The binder covered a patch of helix and adjoining loop on a post-transcriptional regulator from Bacillales, a surface where aromatic and other nonpolar side chains lay among charged ones. The binder was a nanobody (VHH), numbered here sequentially along its chain and not by an antibody scheme. All structures and effects came from computation, with the interfaces scored and nothing tested by experiment.

Target sequence, possibly a single domain of the protein: MSEKELMRCIEDLCNIKAEEFRMYGYENVTGEQIWACVSENYRRGWPRLNRLVNDIMSLKANRFMNWLMLSVYKD

Starting nanobody: QVQLQESGGGLVQAGDSLRLSCAASGRTGFIQGDGWFRQAPGKEREFVAGINKSGGSTHYADFVKGRFTISRDNVKNTVYLQMNSLKPEDTAVYYCAAGYAPGVIYSPDDADYWGQGTQVTVSS

The predicted pose of the binder on its target:
Amino acid sequence: MSEKELMRCIEDLCNIKAEEFRMYGYENVTGEQIWACVSENYRRGWPRLNRLVNDIMSLKANRFMNWLMLSVYKD
Amino acid sequence: QVQLQESGGGLVQAGDSLRLSCAASGRTGFIQGDGWFRQAPGKEREFVAGINKSGGSTHYADFVKGRFTISRDNVKNTVYLQMNSLKPEDTAVYYCAAGYAPGVIYSPDDADYWGQGTQVTVSS
Repeated sequence: MSEKELMRCIEDLCNIKAEEFRMYGYENVTGEQIWACVSENYRRGWPRLNRLVNDIMSLKANRFMNWLMLSVYKD
Repeated sequence: QVQLQESGGGLVQAGDSLRLSCAASGRTGFIQGDGWFRQAPGKEREFVAGINKSGGSTHYADFVKGRFTISRDNVKNTVYLQMNSLKPEDTAVYYCAAGYAPGVIYSPDDADYWGQGTQVTVSS
């Protein structure tokens, strides 16, 4: 998988996850926010593709909302 | 789709200042960080400075020693490198970079997008 294909895959998965959260009533969730949350753990390097996919798709709404609430005060 | 374009390079004398700009088109909210690298003739491309998406975290190579400042304007989608007290050894092509990985882009391998470069030449 090329880097461009990987980036497109990341964007698509994060947008799908954001839509899932919106369907459950968590308004104004974006794929960019999903990626910012998931990728915090990748500071030391990118995971293998299967872990990256699992991390995005298994993200729980309560974990994401807690992260989002805390991130409002980071900067 | 993301395209980076550097500007602001030129020929200056030692002690002078320059401000480099990196304008981004097609920038997505998935980009987590930006950086500046440089490459002198016959040398490897080396890290100069990095900044995260919000601008709250910045990092500099040791040789910078407080002479350079990285900043960003998120309204203009532009990253800047203010270079003060320039020395002949700062002569290089300067490249801006952007990436999806979190944090500062310390290595060329961590950059997902590059500009074409702008020449900075510092005469003694």

In the starting model, Phe30 of the binder's CDR1 lay against target Glu11, Cys14, Gly31, Glu32 and Trp35, and binder Gln32 also touched that tryptophan. Ser54 in CDR2 met target Asp75. From CDR3, Tyr100 contacted target Met7, Glu11, Trp35 and Trp46, while binder Ala101 and Pro102 lay along the target stretch from Ser39 to Trp46. This design served as the first lead.

Asp112Gly, in CDR3, was predicted to bind better than the start. The aspartate had rested on target Met7 with its negative charge near target Glu3, whereas glycine only grazed both, so relief of charge repulsion was a plausible cause. Elsewhere, binder Phe30 gained a backbone hydrogen bond to target Trp35, and binder Tyr100 and Tyr113 reached target Ile10 and Met7, respectively. The variant became the current lead.

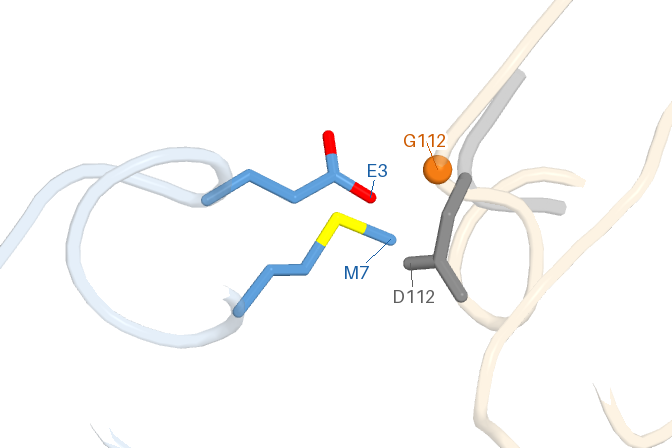
Asp112Gly beside target Glu3 and Met7, with the old side chain in gray, the new one in orange and target residues in blue. Here and below, any dashes link polar atoms that lie close in one sampled model; the discussion ignores those that don't recur across predictions.

Phe30Leu was predicted to bind far worse than the current lead. The phenyl ring had spanned two target helices, touching Glu11 and Cys14 on one and Gly31, Glu32 and Trp35 on the other. With leucine, the binder could not be placed reliably, which suggested that nonpolar character alone could not substitute for a broad, flat ring.

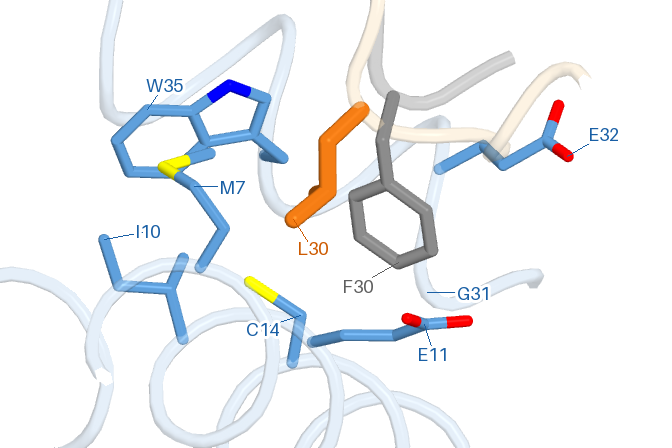
Phe30Leu among target residues including Glu11, Cys14, Glu32 and Trp35.

Ala111Glu, in CDR3, was predicted to be neutral. Alanine had hardly reached target Glu3, while glutamate lay against both Glu3 and Trp46 of the target, and binder Gly29 gained a backbone hydrogen bond to target Glu32. The cost of bringing two acids together may have offset the added contact. Alanine was retained.

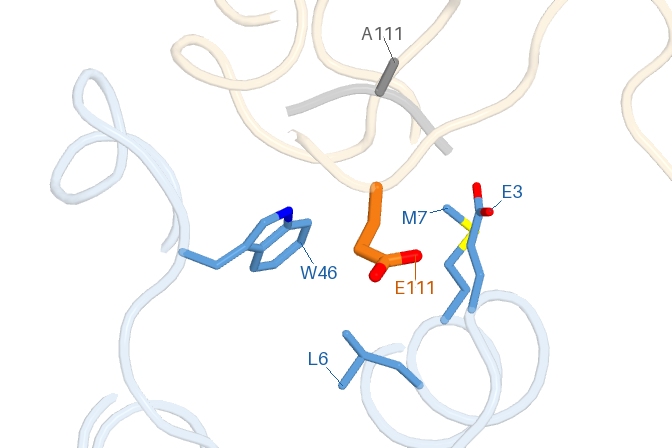
Ala111Glu with target Glu3, Leu6, Met7 and Trp46, the old binder superimposed on the new pose.

Phe30Asn was far inferior by the score and gave no dependable bound arrangement. A small polar amide probably could not replace the ring's packing against target Cys14 and Trp35, and such groups are costly to remove from water.

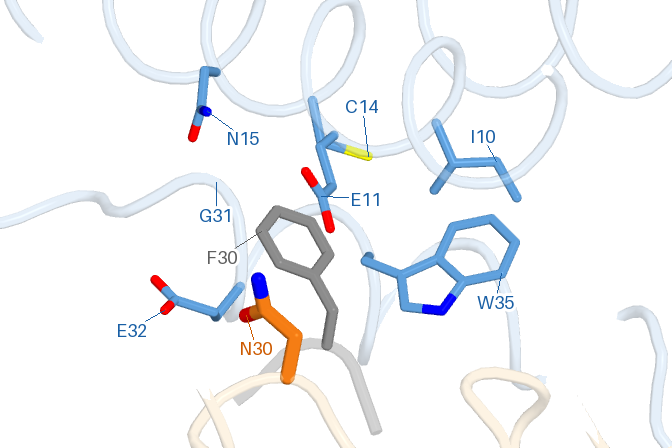
Phe30Asn overlaid on the earlier design's pose, near target Glu11, Cys14 and Trp35.

Tyr113Asp, in CDR3, was predicted to be strongly deleterious. The tyrosine had leaned on target Met7, and the variant yielded no trustworthy model of the complex. Losing that nonpolar contact and adding a negative charge near an acidic target helix could both have contributed, but this replacement did not separate the two.

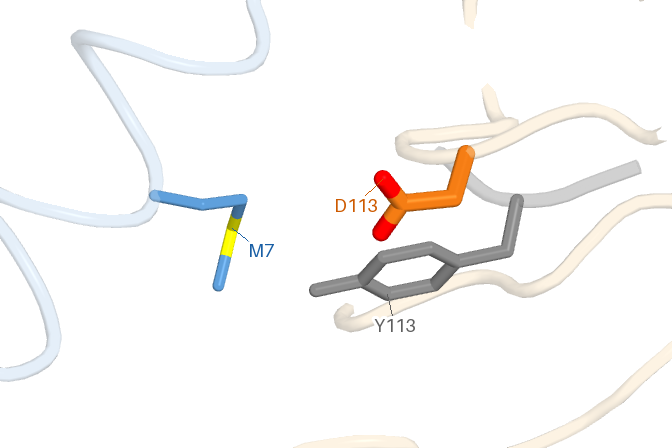
Tyr113Asp beside target Met7.

With Phe30Asp, the nanobody was predicted to bind far worse. Its position on the target became uncertain, so no new contacts could be assigned. Besides removing the ring, the replacement put a carboxylate at a site flanked by target Glu11 and Glu32, where repulsion would be expected.

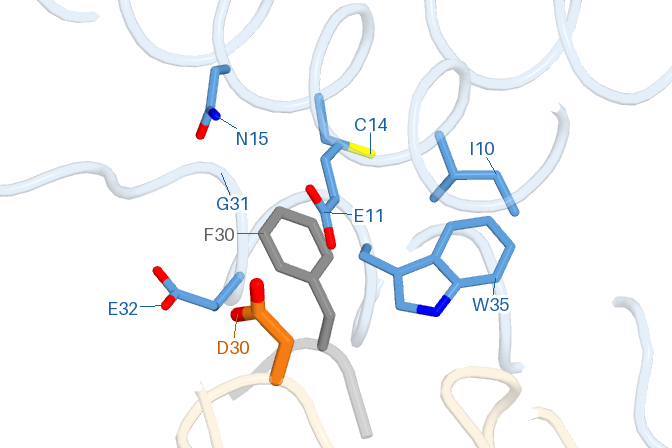
Phe30Asp overlaid on the earlier design's pose, near target Glu11, Glu32 and Trp35.

Phe30Ala was predicted to be strongly deleterious as well, again without a reliable pose. Alanine introduced neither charge nor bulk, so the result pointed to loss of the ring itself: a methyl group could hardly cover the surface from target Cys14 to Trp35.

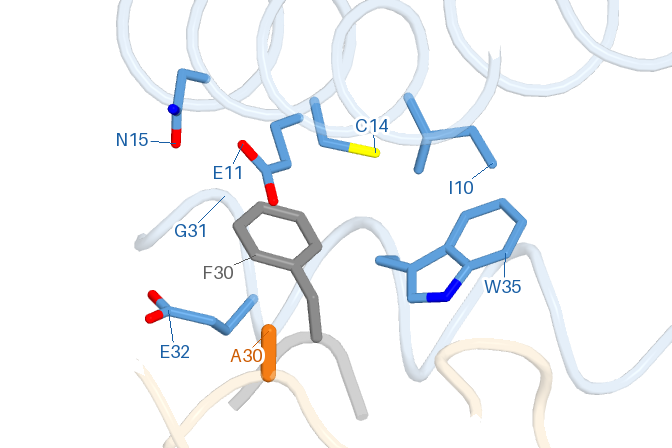
Phe30Ala overlaid on the earlier design's pose, near target Cys14, Gly31 and Trp35.

Thr28Ser, in CDR1, was about level with the current lead by the score. Threonine had only brushed target Glu32, and serine only brushed target Glu11. The position seemed too peripheral for a methyl group to matter, and the replacement was not kept.

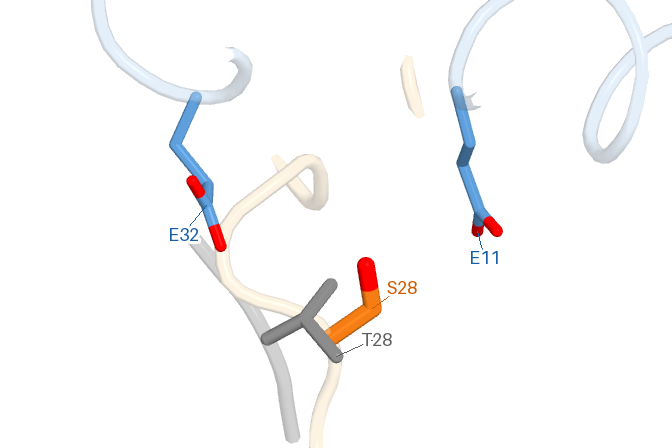
Thr28Ser with target Glu11 and Glu32.

Phe30Thr was predicted to bind far worse, and the complex could not be modelled with confidence. Threonine is short and branches next to the backbone, so it presumably lacked the reach to fill the space that phenylalanine had occupied between the target helices.

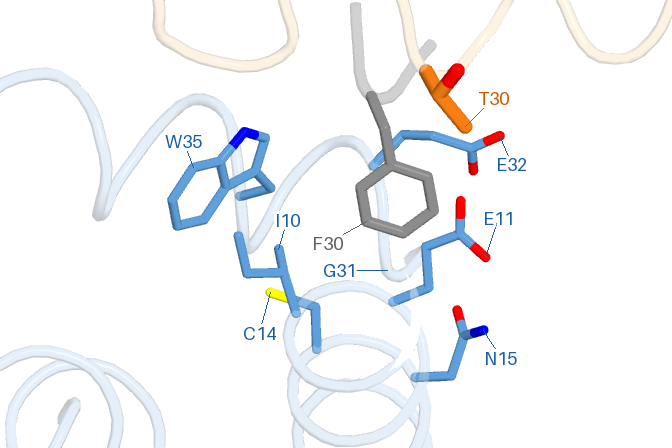
Phe30Thr overlaid on the earlier design's pose, near target Glu11, Cys14, Gly31 and Trp35.

Tyr100Leu, in CDR3, was inferior by the score. Leucine preserved the packing against target Met7, Ile10 and Trp35 and the backbone hydrogen bond to Trp35, and it added contact with target Trp46. However, it lost both the packing and the hydrogen bond that tyrosine had made with target Glu11. The shorter aliphatic side chain apparently served only part of this site.

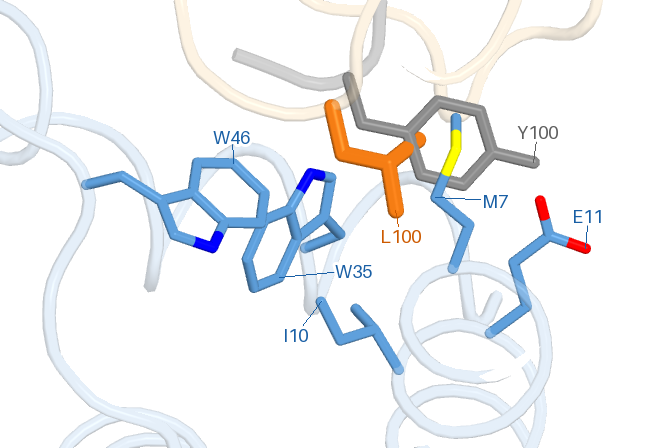
Tyr100Leu among target Met7, Ile10, Glu11, Trp35 and Trp46.

Gly103Trp, in CDR3, was predicted to be beneficial. Glycine had made no consistent contact, whereas the indole lay against Tyr42, Arg43, Gly45 and Trp46 in the target loop. Binder Pro102 gave up its contact with target Arg43, and binder Phe30 gained one with target Ile10. A large aromatic group probably helped by covering loop surface that had been underused. This variant, which also carried Gly112, became the current lead.

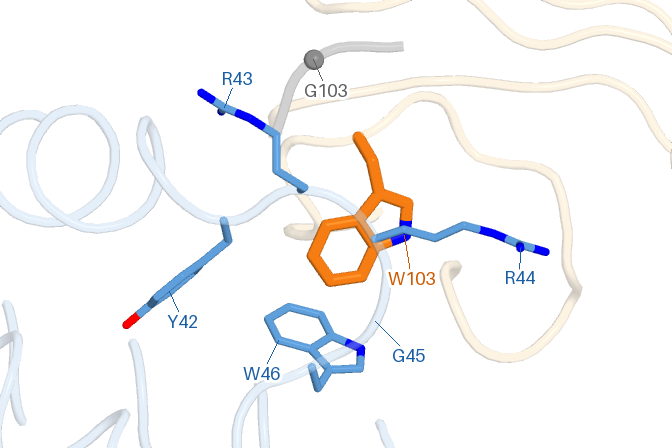
Gly103Trp with the target loop from Tyr42 to Trp46.

Tyr100Phe was predicted to bind worse than this new lead. Phenylalanine kept the packing against target Met7, Ile10, Glu11 and Trp35, along with the backbone hydrogen bond. The only contact lost was the hydrogen bond from the hydroxyl to target Glu11, which therefore appeared useful in this design.

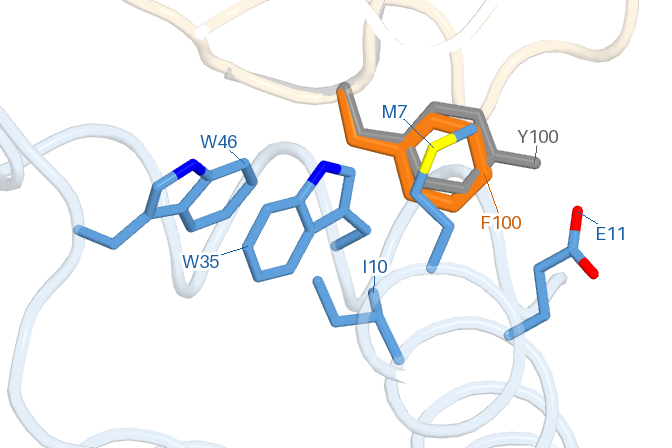
Tyr100Phe among target Met7, Ile10, Glu11, Trp35 and Trp46.

Phe30Gln was far inferior by the score and left the binding geometry unresolved. Although longer than asparagine, glutamine is flexible and polar, and it seemed no better able to replace a ring that now touched target Ile10 as well as Cys14, Trp35 and their neighbours.

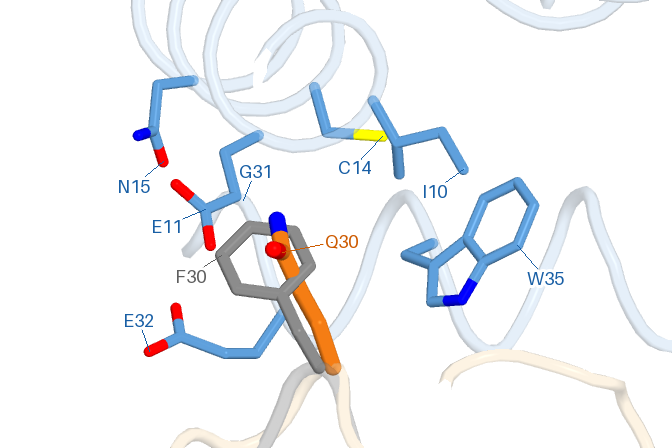
Phe30Gln overlaid on the earlier design's pose, near target Ile10, Cys14 and Trp35.

Gln32Ile, in CDR1, was predicted to be deleterious. Glutamine had rested against target Trp35, while isoleucine made only glancing contact with target Trp35 and Ser39. The reach of an unbranched side chain may have mattered more here than added hydrophobicity.

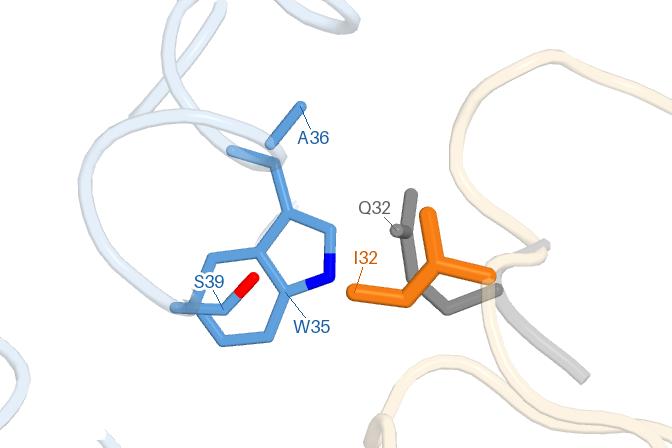
Gln32Ile beside target Trp35, Ala36 and Ser39.

Tyr100Asn was predicted to bind far worse. Asparagine kept the hydrogen bonds to target Glu11 and Trp35 and still touched target Met7 and Trp35, but its packing no longer extended to Ile10 or Glu11. Binder Phe30 also lost target Ile10, and binder Gln32 lost target Trp35. A new backbone hydrogen bond from binder Asp109 to target Trp46 and a hydrogen bond from binder Tyr113 to target Glu11 did not compensate. Polar contacts thus seemed a poor substitute for the ring's packing.

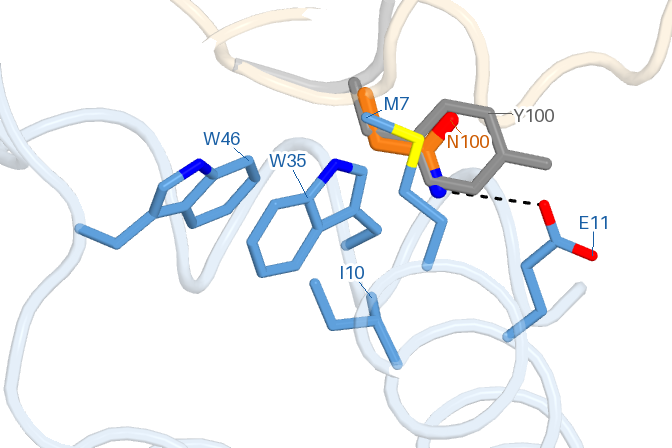
Tyr100Asn among target Met7, Ile10, Glu11, Trp35 and Trp46.

Tyr100Leu, now made in the lead carrying Trp103, was predicted to be strongly deleterious. Leucine again lost all contact with target Glu11, and this time it gained none with target Trp46. Binder Phe30 also exchanged target Ile10 for Asn15. These differences may account for the penalty being larger than before.

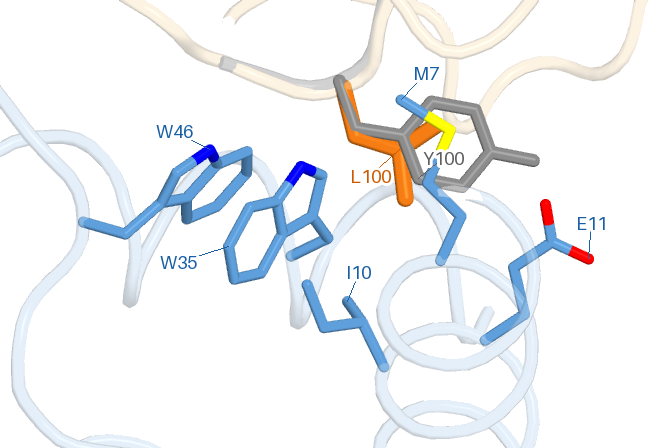
Tyr100Leu with target Met7, Ile10, Glu11, Trp35 and Trp46.

Ala101Leu, in CDR3, was superior by the score. Alanine had touched only target Trp46, and leucine extended that contact to target Tyr42 and Gly45. Binder Trp103 left target Gly45 and Trp46 to lie against target Glu40 and hydrogen-bond to its backbone. Binder Tyr100 gained target Trp46, while binder Phe30 lost target Ile10. The leucine and tryptophan appeared to divide the loop region between them and cover it more effectively. This variant became the current lead.

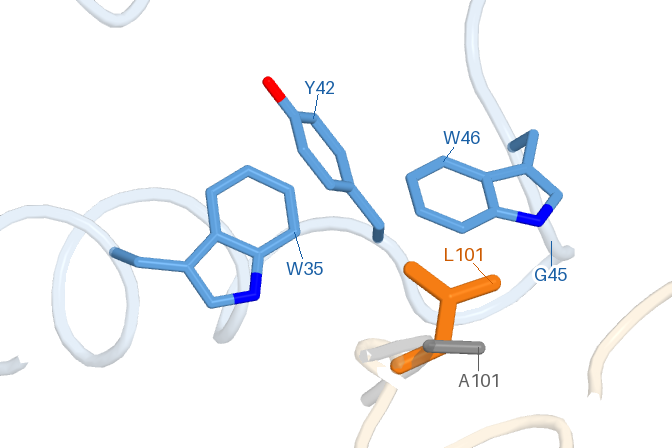
Ala101Leu beside target Trp35, Tyr42, Gly45 and Trp46.

Leu101Ile was predicted to bind worse. Both isomers touched target Tyr42, Gly45 and Trp46, so the contacts did not explain the difference. Branching nearer the backbone may have fitted less comfortably, and leucine stayed.

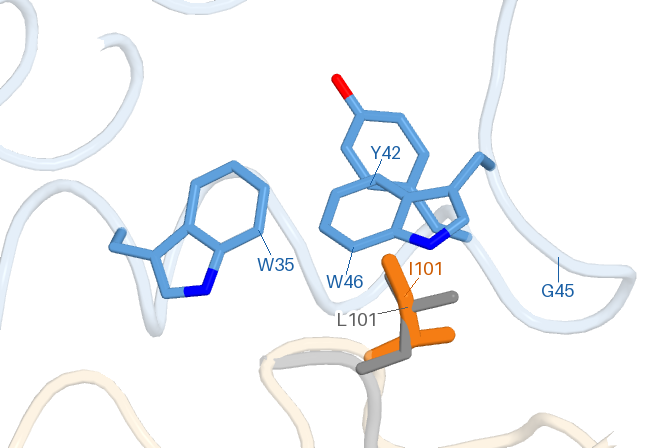
Leu101Ile beside target Trp35, Tyr42, Gly45 and Trp46.

Tyr100Phe, repeated in the lead carrying Leu101, was predicted to be neutral. The hydrogen bond to target Glu11 disappeared as before, while the backbone hydrogen bond and all the packing remained, now including target Trp46. The value of the hydroxyl apparently depended on its surroundings, and fuller packing nearby may have made it dispensable. Tyrosine was retained.

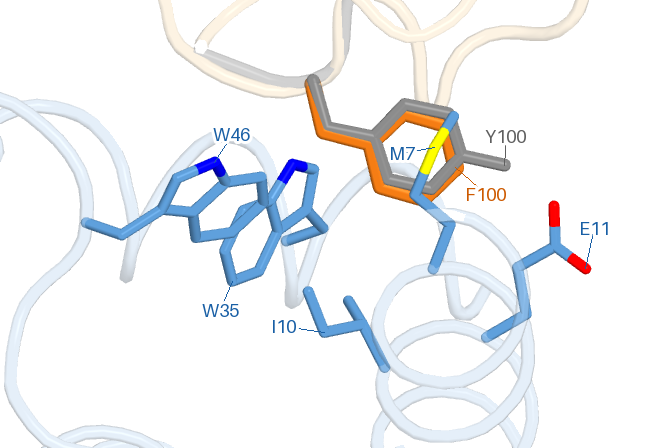
Tyr100Phe with target Met7, Ile10, Glu11, Trp35 and Trp46.

The best design overall was Ala101Leu + Gly103Trp + Asp112Gly. It was predicted to bind far better than the start, and its interface was modelled with confidence.

Final nanobody: QVQLQESGGGLVQAGDSLRLSCAASGRTGFIQGDGWFRQAPGKEREFVAGINKSGGSTHYADFVKGRFTISRDNVKNTVYLQMNSLKPEDTAVYYCAAGYLPWVIYSPDDAGYWGQGTQVTVSS

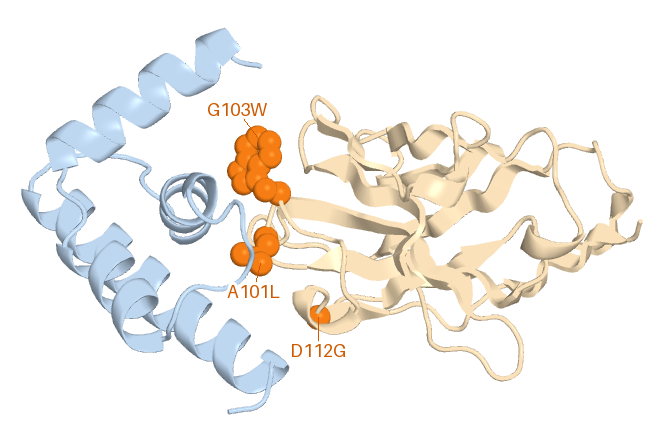
The whole final complex, with the target in pale blue, the binder in pale orange and the side chains that differ from the start as orange spheres.

Against this target, the predictions favored two aromatic binder residues on the helical surface around target Glu11 and Trp35. Binder position 30 called for phenylalanine, since leucine, alanine, threonine, asparagine, glutamine and aspartate were all far inferior, although no other aromatic residue was tried. Binder position 100 called for a ring spanning target Met7, Ile10, Glu11 and Trp35. Tyrosine was the safer choice there, with phenylalanine matching it only once Leu101 was present.

Along the target stretch from Glu40 to Trp46, the predictions favored larger nonpolar side chains from CDR3: leucine over alanine or isoleucine at 101, and tryptophan over glycine at 103. Binder Pro102 and Val104 also contacted this region in the final model, at target Ser39 and Arg43 to Gly45, but neither was varied. In supporting roles, binder Gln32 on target Trp35 was preferred to isoleucine, and binder Tyr113 on target Met7 to aspartate. The predictions disfavored giving up the aromatic rings and placing aspartate at binder positions 30, 112 or 113, near the target's acidic helices. At 112, a glycine that made almost no contact was the better option.